# A minibinder on a CBS domain surface

The binder covers a surface of a CBS domain-containing protein from a Chloroflexota bacterium, made of a loop near the N-terminus, adjoining strands and a stretch near the C-terminus. Nonpolar patches lie among arginines and lysines. The 64-residue binder meets them with three strands, a loop and a helix.

Target: MDKLVRDIMKIGVPTCDVNAKLDEIAKIMMRDGTDAVIVMDEEDGAIGVVSQSDLVRAYTRNWQLLTAKKIMTEKILCVDPTSSITAAANMMQDEKVHQVFIMHEHPGTGKPSAIVTMRAIVREMAGLPADRPLSPMQKARKK

Starting binder: HDEPELLDIQFQEPTHGEYRAYLLYRAPDGKVPLTFVEVDEEYVEEIDRLVRPIQEYLEAKKAQ

Co-folded model of the target and the binder:
């Protein structure tokens, strides 16, 4: 039985500016346990992705001077919500990436709006439900 | 034609200061798009209140 991407995807992907410093990106990731951040350019829209593995790789460099543009993966790989999880996993292996995205279906803009990570697949193997971020009001109450 | 079917709704702040209500739905043509509506900060509490019971309904329906 092959479950679908929509059954495990994490809806909601944060963004950062192309000139964001890596500490800013790291803070974004830690706020909600996000595995990746979309890099946005004012003219070209979503131009890349910074993952946790990208940040770790950058740690051995002069990372405090580096920006999103310098370390990002420039290709955003996408799947549909109705794609199989197996297809997503195969794409990650074949393309040597740790995540794939689901594009936003909105007139005039195409932005990655959901993500499937290696973590999402491992959660599925463990029998855990899809990771659902806290709502703004839930986050406020937890503090 | 067929009515669209809402499959999931989530209200989030994916980036600081950006409030979005995401909708996953089955379109009449069988595709399953994901879209969102941006929500002004002044409506955050109202939208959260609206979204929560809808999520609960959809989860209960999915378990049937």
């Amino acid at each position: 039985m092959d479950k679908l991407v929509r059954d495990i995807m994490k809806i909601g992907v944060p963004t950062c500016d192309v000139n964001a410093k890596l500490d800013e990106i790291a803070k974004i990731m830690m706020r909600d346990g996000t595995d990746a951040v979309i890099v946005m350019d004012e003219e070209d829209g979503a131009i890349g992705v910074v993952s946790q593995s990208d940040l770790v790789r950058a740690y051995t460099r002069n990372w405090q001077l580096l920006t999103a543009k310098k370390i990002m993966t420039e290709k955003i790989l996408c799947v549909d919500p109705t794609s199989s999880i197996t297809a997503a996993a195969n794409m990650m292996q074949d393309e040597k990436v740790h995540q794939v995205f689901i594009m936003h279906e909105h007139p005039g803009t195409g932005k990655p709006s959901a993500i499937v990570t290696m973590r999402a697949i491992v959660r599925e193997m463990a029998g855990l439900p899809a990771d659902r971020p806290l709502s703004p009001m839930q986050k406020a109450r937890k503090k | 034609h067929d009515e669209p079917e809402l499959l999931d709704i989530q209200f989030q702040e994916p980036t600081h200061g950006e409030y979005r209500a995401y909708l996953l739905y089955r379109a009449p043509d069988g595709k399953v798009p994901l879209t969102f509506v941006e929500v002004d900060e002044e409506y955050v509490e109202e939208i959260d209140r609206l979204v929560r019971p809808i999520q609960e309904y959809l989860e209960a329906k999915k378990a049937q």

All structures and binding effects here are computed, not measured. Each candidate is compared with the parent, the best design so far, and edits are always to the binder.

## The loop and helix

Our model suggests that H16P plainly enhances recognition of the target. This loop histidine only grazes target R31, whereas proline packs against it. Binder E13 gains a salt bridge to R31, though binder L34 loses a backbone hydrogen bond to target E105. Proline may steady the loop. The edit is carried forward.

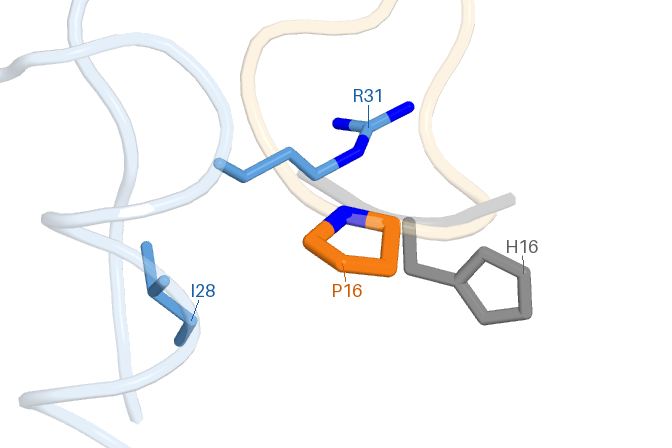
H16P beside target I28 and R31, with the old side chain gray, the new one orange and target residues blue. Throughout, dashed lines are the polar contacts of just the one model drawn; the text follows the consensus of the predictions, so the two can differ.

With E45D, D48R and Q55M, the binder is predicted to bind far less readily, and no reliable pose emerges. In the parent's helix, E45 and D48 lean on target M137, D48 hydrogen-bonds to target S135, and Q55 brushes target R132. Arginine may suit this basic stretch poorly.

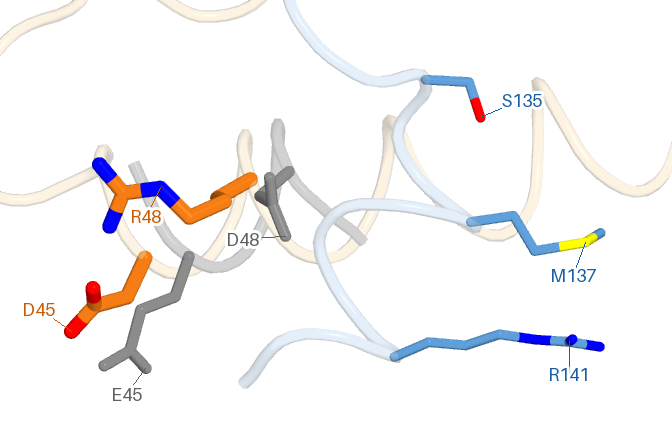
D48R and E45D near target S135, M137 and R141.

As a result of F11Y, E13Q and T35V, predicted affinity decreases. Y11, on the first strand, still rests on target P136. Q13 trades its contacts with target R31 for target P136 and K139, and V35 packs against target H104 where threonine hydrogen-bonded. The lost salt bridge is a plausible cost.

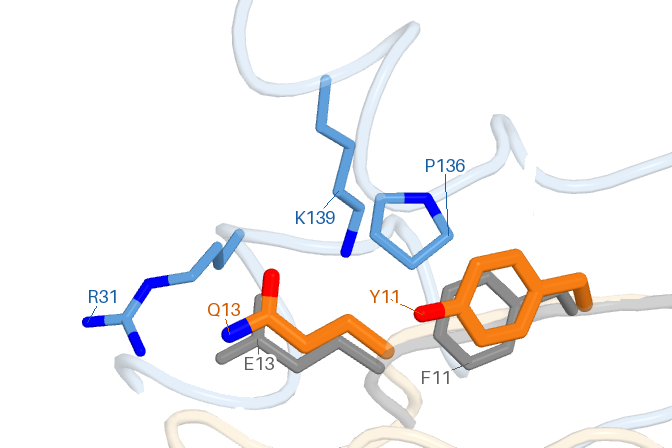
E13Q and F11Y with target R31, P136 and K139.

If P16D and R52E are made, binding is likely to be poorer. D16 hydrogen-bonds to target T15 and pairs with target K111, while E52 turns a like-charge approach to target R141 into a salt bridge. These gains apparently cannot offset losing both the proline's packing and binder E13's salt bridge at target R31.

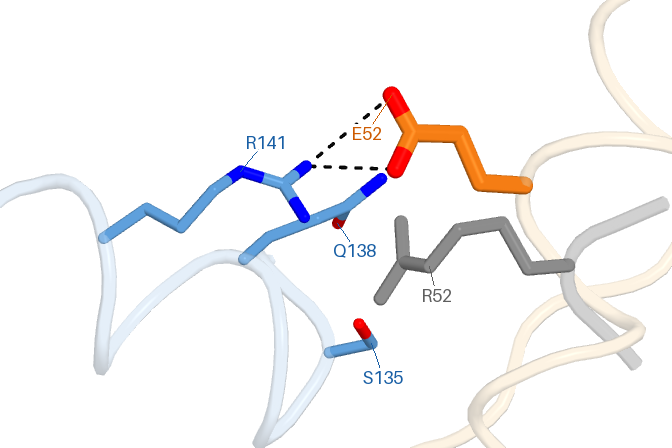
R52E near target S135, Q138 and R141.

## The strands and their neighbours

Flagging F11I with R26Y: probably looser than the parent. Isoleucine keeps the contact with target P136. On the second strand, tyrosine removes a positive charge near target R6 but finds no steady partner. The contacts do not explain the decline.

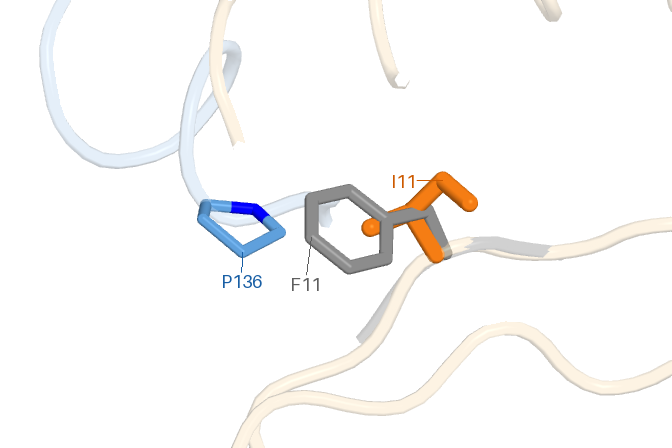
F11I against target P136.

Q10L with E18S may render the binder far less potent at binding, and the model cannot place it reliably. The parent's Q10 lies against target I11 and R132, while E18 only skims target T15. Glutamine may suit that mixed nonpolar and charged site better than leucine.

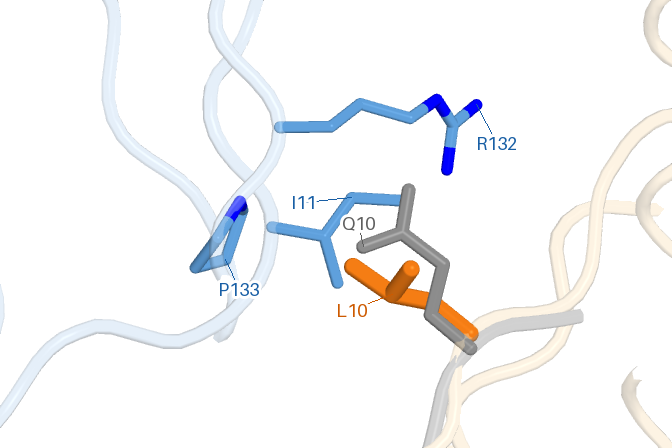
Q10L among target I11, R132 and P133.

Our model suggests that Q12W, P16Y and L24Y greatly hinder recognition, leaving the pose uncertain. In the parent, Q12 hydrogen-bonds to the backbone of target I11, P16 meets target R31, and L24 sits on target R6, M9 and P81. Large rings may crowd these sites.

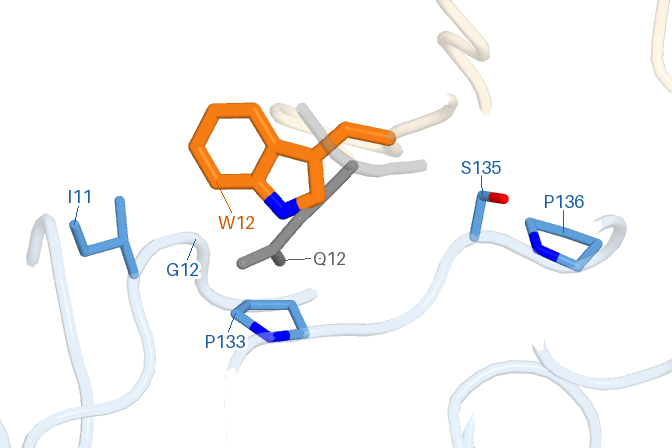
Q12W near target I11, G12, P133, S135 and P136.

Given L7I, R20L, E38Q and E45R, the binder is expected to bind much less readily, with no dependable pose. L7 is marginal in the parent. The edits remove R20's like charge near target K111, but also E38's salt bridge to it, and put a positive charge beside target M137. No single cause can be separated.

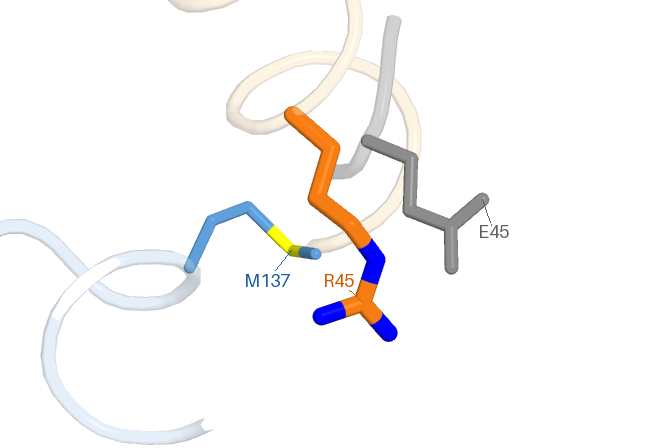
E45R near target M137, laid onto the parent's pose.

As a result of E13K, E18D, Y22P and R52F, computed affinity drops sharply and the placement becomes unreliable. Lysine reverses the charge that paired with target R31. Proline removes the ring lying on target I11, G12 and S113, and may disrupt the second strand. Either could outweigh the more peripheral edits at 18 and 52.

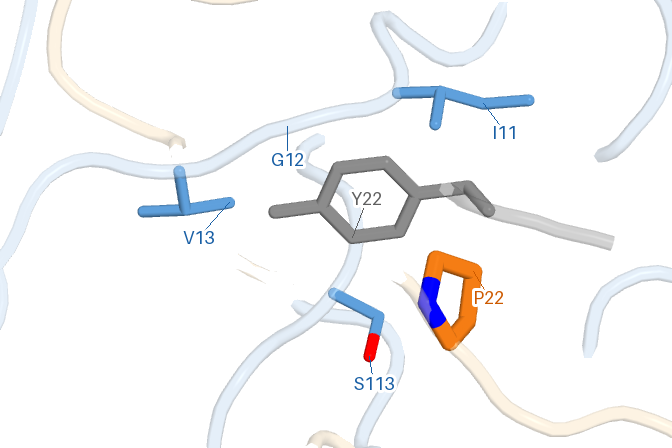
Y22P near target I11, G12, V13 and S113, laid onto the parent's pose.

If F11V and Q12N are made, binding is likely to be better. Valine still touches target P136, and asparagine keeps the hydrogen bond to target I11's backbone, though not the packing on target P133. Binder E13 now pairs with target K139, and binder P14 and P16 reach target V13 and I28, respectively. The shorter side chains may let the loop settle closer. Both are kept.

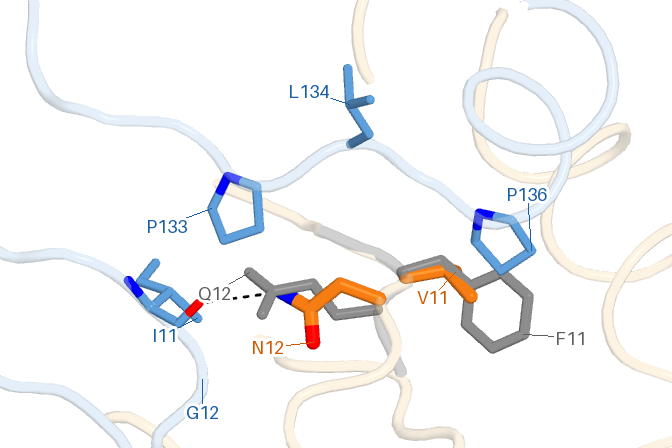
Q12N and F11V with target I11, G12, P133, L134 and P136.

## The helix and the sheet's edge

Flagging E42K: probably indistinguishable from the parent, which stays. Neither residue at this helix position holds a target contact, which may be why the charge reversal is tolerated. Binder E45 regains a contact with target M137.

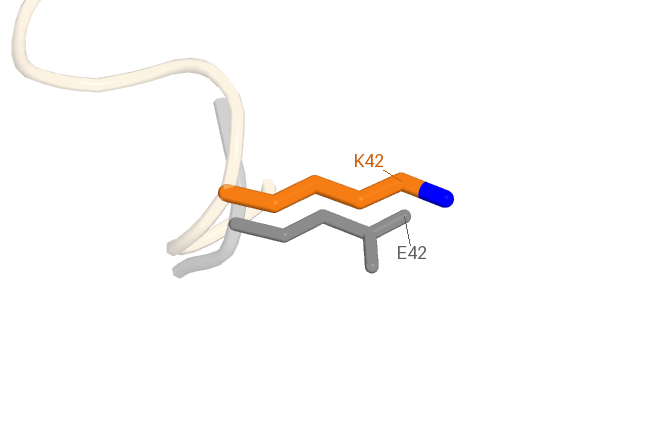
E42K, with no target residue close enough to draw.

A21L, R26E and P33K may render the binder more potent at binding. K33, on the third strand, newly packs against acidic target E105. E26 removes the like charge near target R6, and neither it nor L21 contacts the target steadily. Better charge matching may help, although binder Y22 and L24 lose some packing. All three are carried forward.

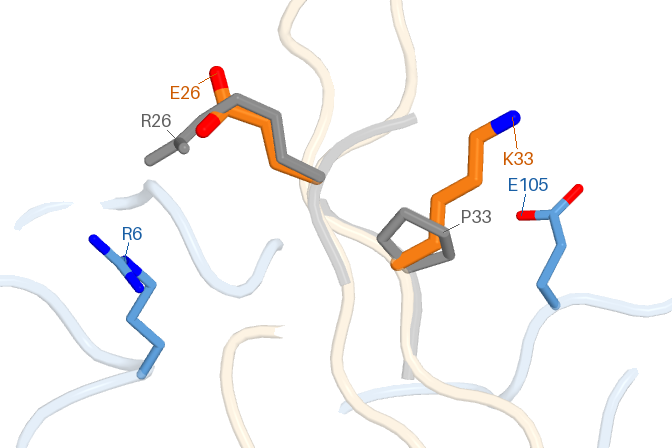
P33K and R26E with target R6 and E105.

Our model suggests that L24I, K33L and Q55S hinder recognition. I24 shifts from target M9 to I11, while binder L34 moves off target I11 toward M9 and I102. L33 still touches target E105, without a complementary charge. S55's new hydrogen bond to target R132 apparently does not compensate.

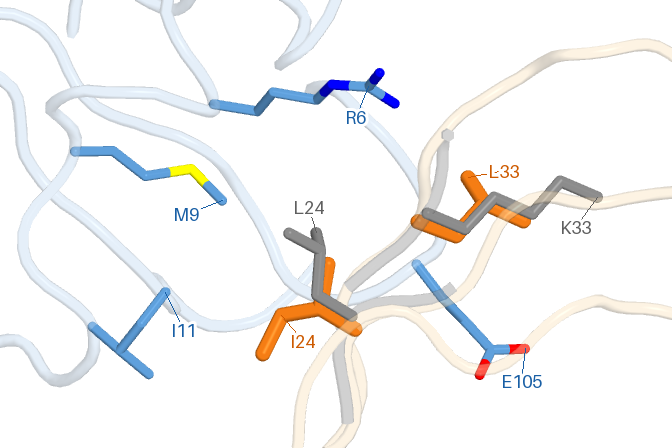
L24I and K33L with target R6, M9, I11 and E105.

With R20K, I47V, R49N and R52H, the binder is predicted to bind more readily. K20 remains a like charge near target K111, and none of the new helix residues makes steady target contact. Binder L24 recovers target P81. Shedding positive charge may suit this basic surface, but the contacts explain little. This becomes the parent.

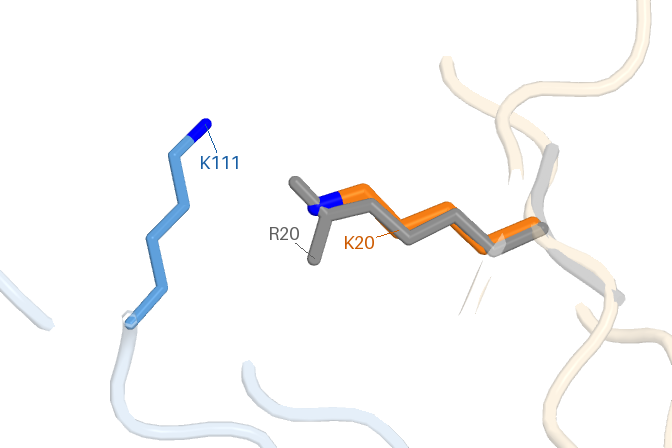
R20K near target K111.

## The sheet's face and the loop

As a result of L24Q and L34P, predicted affinity falls steeply. Q24 only grazes the patch where leucine packed on target M9 and P81. P34 keeps the backbone hydrogen bond to target E105 but moves from target I11 and S113 to P81 and I102. This nonpolar area seems to prefer the leucines.

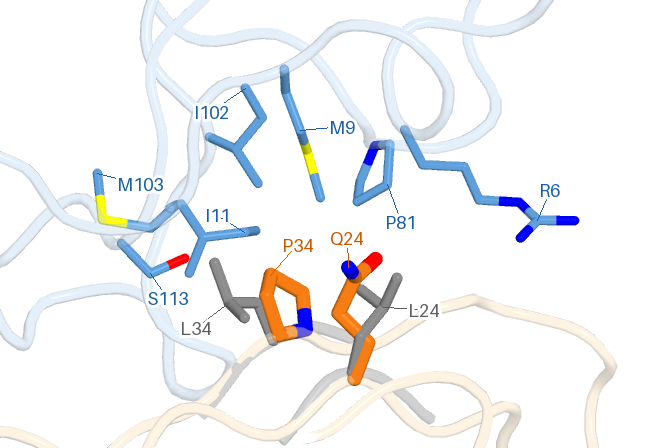
L34P and L24Q among target R6, M9, I11, P81, I102, M103 and S113.

If Q10G and E13Q are made, binding is likely to be far poorer, and no trustworthy pose is found. Glycine removes the side chain lying on target I11 and R132. Glutamine cannot form the parent's salt bridges to target R31 and K139.

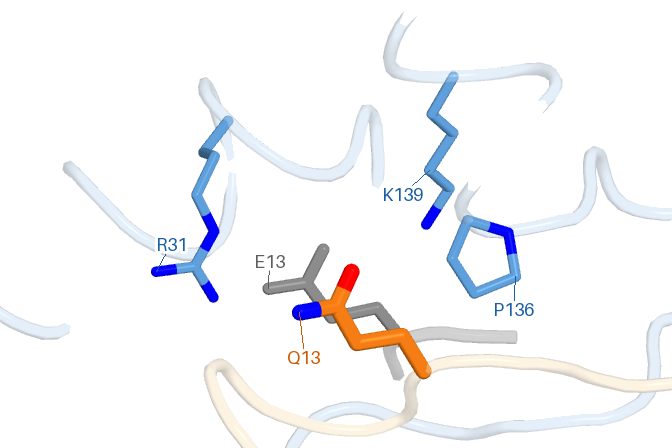
E13Q near target R31, P136 and K139.

Flagging I9E with Y22L: probably much looser than the parent, with the binding mode unresolved. I9 only brushes target R132, whereas Y22 covers target I11 and G12. A flat ring may fit over glycine better than leucine does, though a charge at 9 could also unsettle the first strand.

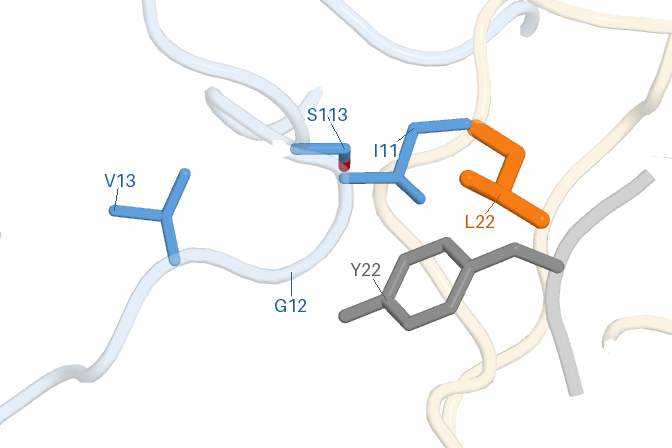
Y22L near target I11, G12, V13 and S113, laid onto the parent's pose.

E13P with E45D may render the binder far less potent at binding. D45 still meets target M137, but P13 has only glancing contacts, losing the salt bridges and the backbone hydrogen bond to target R31. Binder P14 and P16 leave target V13 and I28, which points to a disturbed loop.

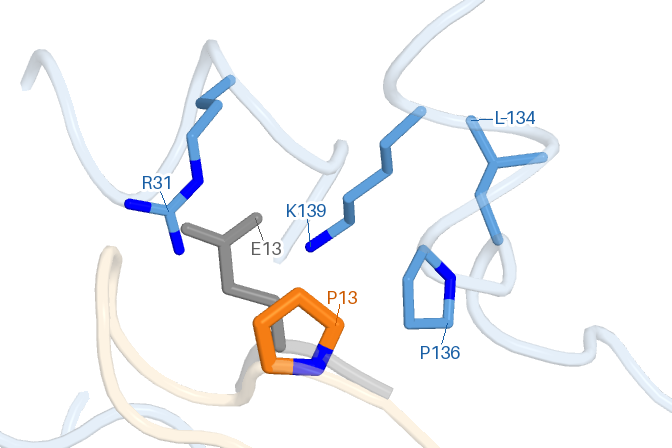
E13P near target R31, L134, P136 and K139.

Our model suggests that Q10S, E18R, V32T and E45Q strongly hinder recognition. S10 scarcely reaches target I11 and R132, R18 finds no partner, and Q45 stays on target M137. T32 gains a hydrogen bond to target R6 but leaves target T82. Binder V11 and L24 lose target P136 and P81, respectively, so thinner packing may be responsible.

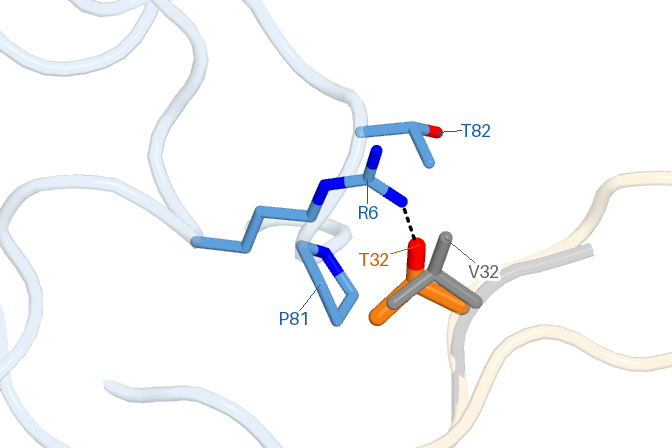
V32T with target R6, P81 and T82.

## What this target wants

The best design carries F11V, Q12N, H16P, R20K, A21L, R26E, P33K, I47V, R49N and R52H. It is predicted to bind far better than the start, with a confidently modelled interface.

Final binder: HDEPELLDIQVNEPTPGEYKLYLLYEAPDGKVKLTFVEVDEEYVEEVDNLVHPIQEYLEAKKAQ

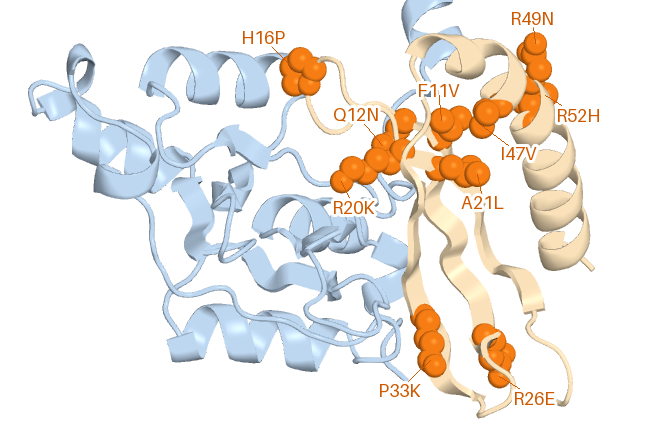
The final complex, target pale blue and binder pale orange, with side chains that differ from the start as orange spheres.

The predictions favor a loop with glutamate at 13, bridging target R31 and K139, and proline at 16, packed on target I28 and R31. On the first strand they favor Q10 against target I11 and R132, and the compact pair V11 and N12, on target P136 and the backbone of target I11, respectively.

Across the sheet, they favor an aromatic Y22 over target I11 and G12, nonpolar L24, V32 and L34 on the patch around target M9, I11 and P81, and K33 beside target E105. Binder D8 pairs with target R132, while E45 and D48 hold the helix against target M137.

Most edits were tested in groups, so these preferences are largely inferred. The predictions argue against removing the charge at 13, shortening the side chain at 10, putting proline into the contacting strands at 22 or 34, and trading established packing for new polar contacts.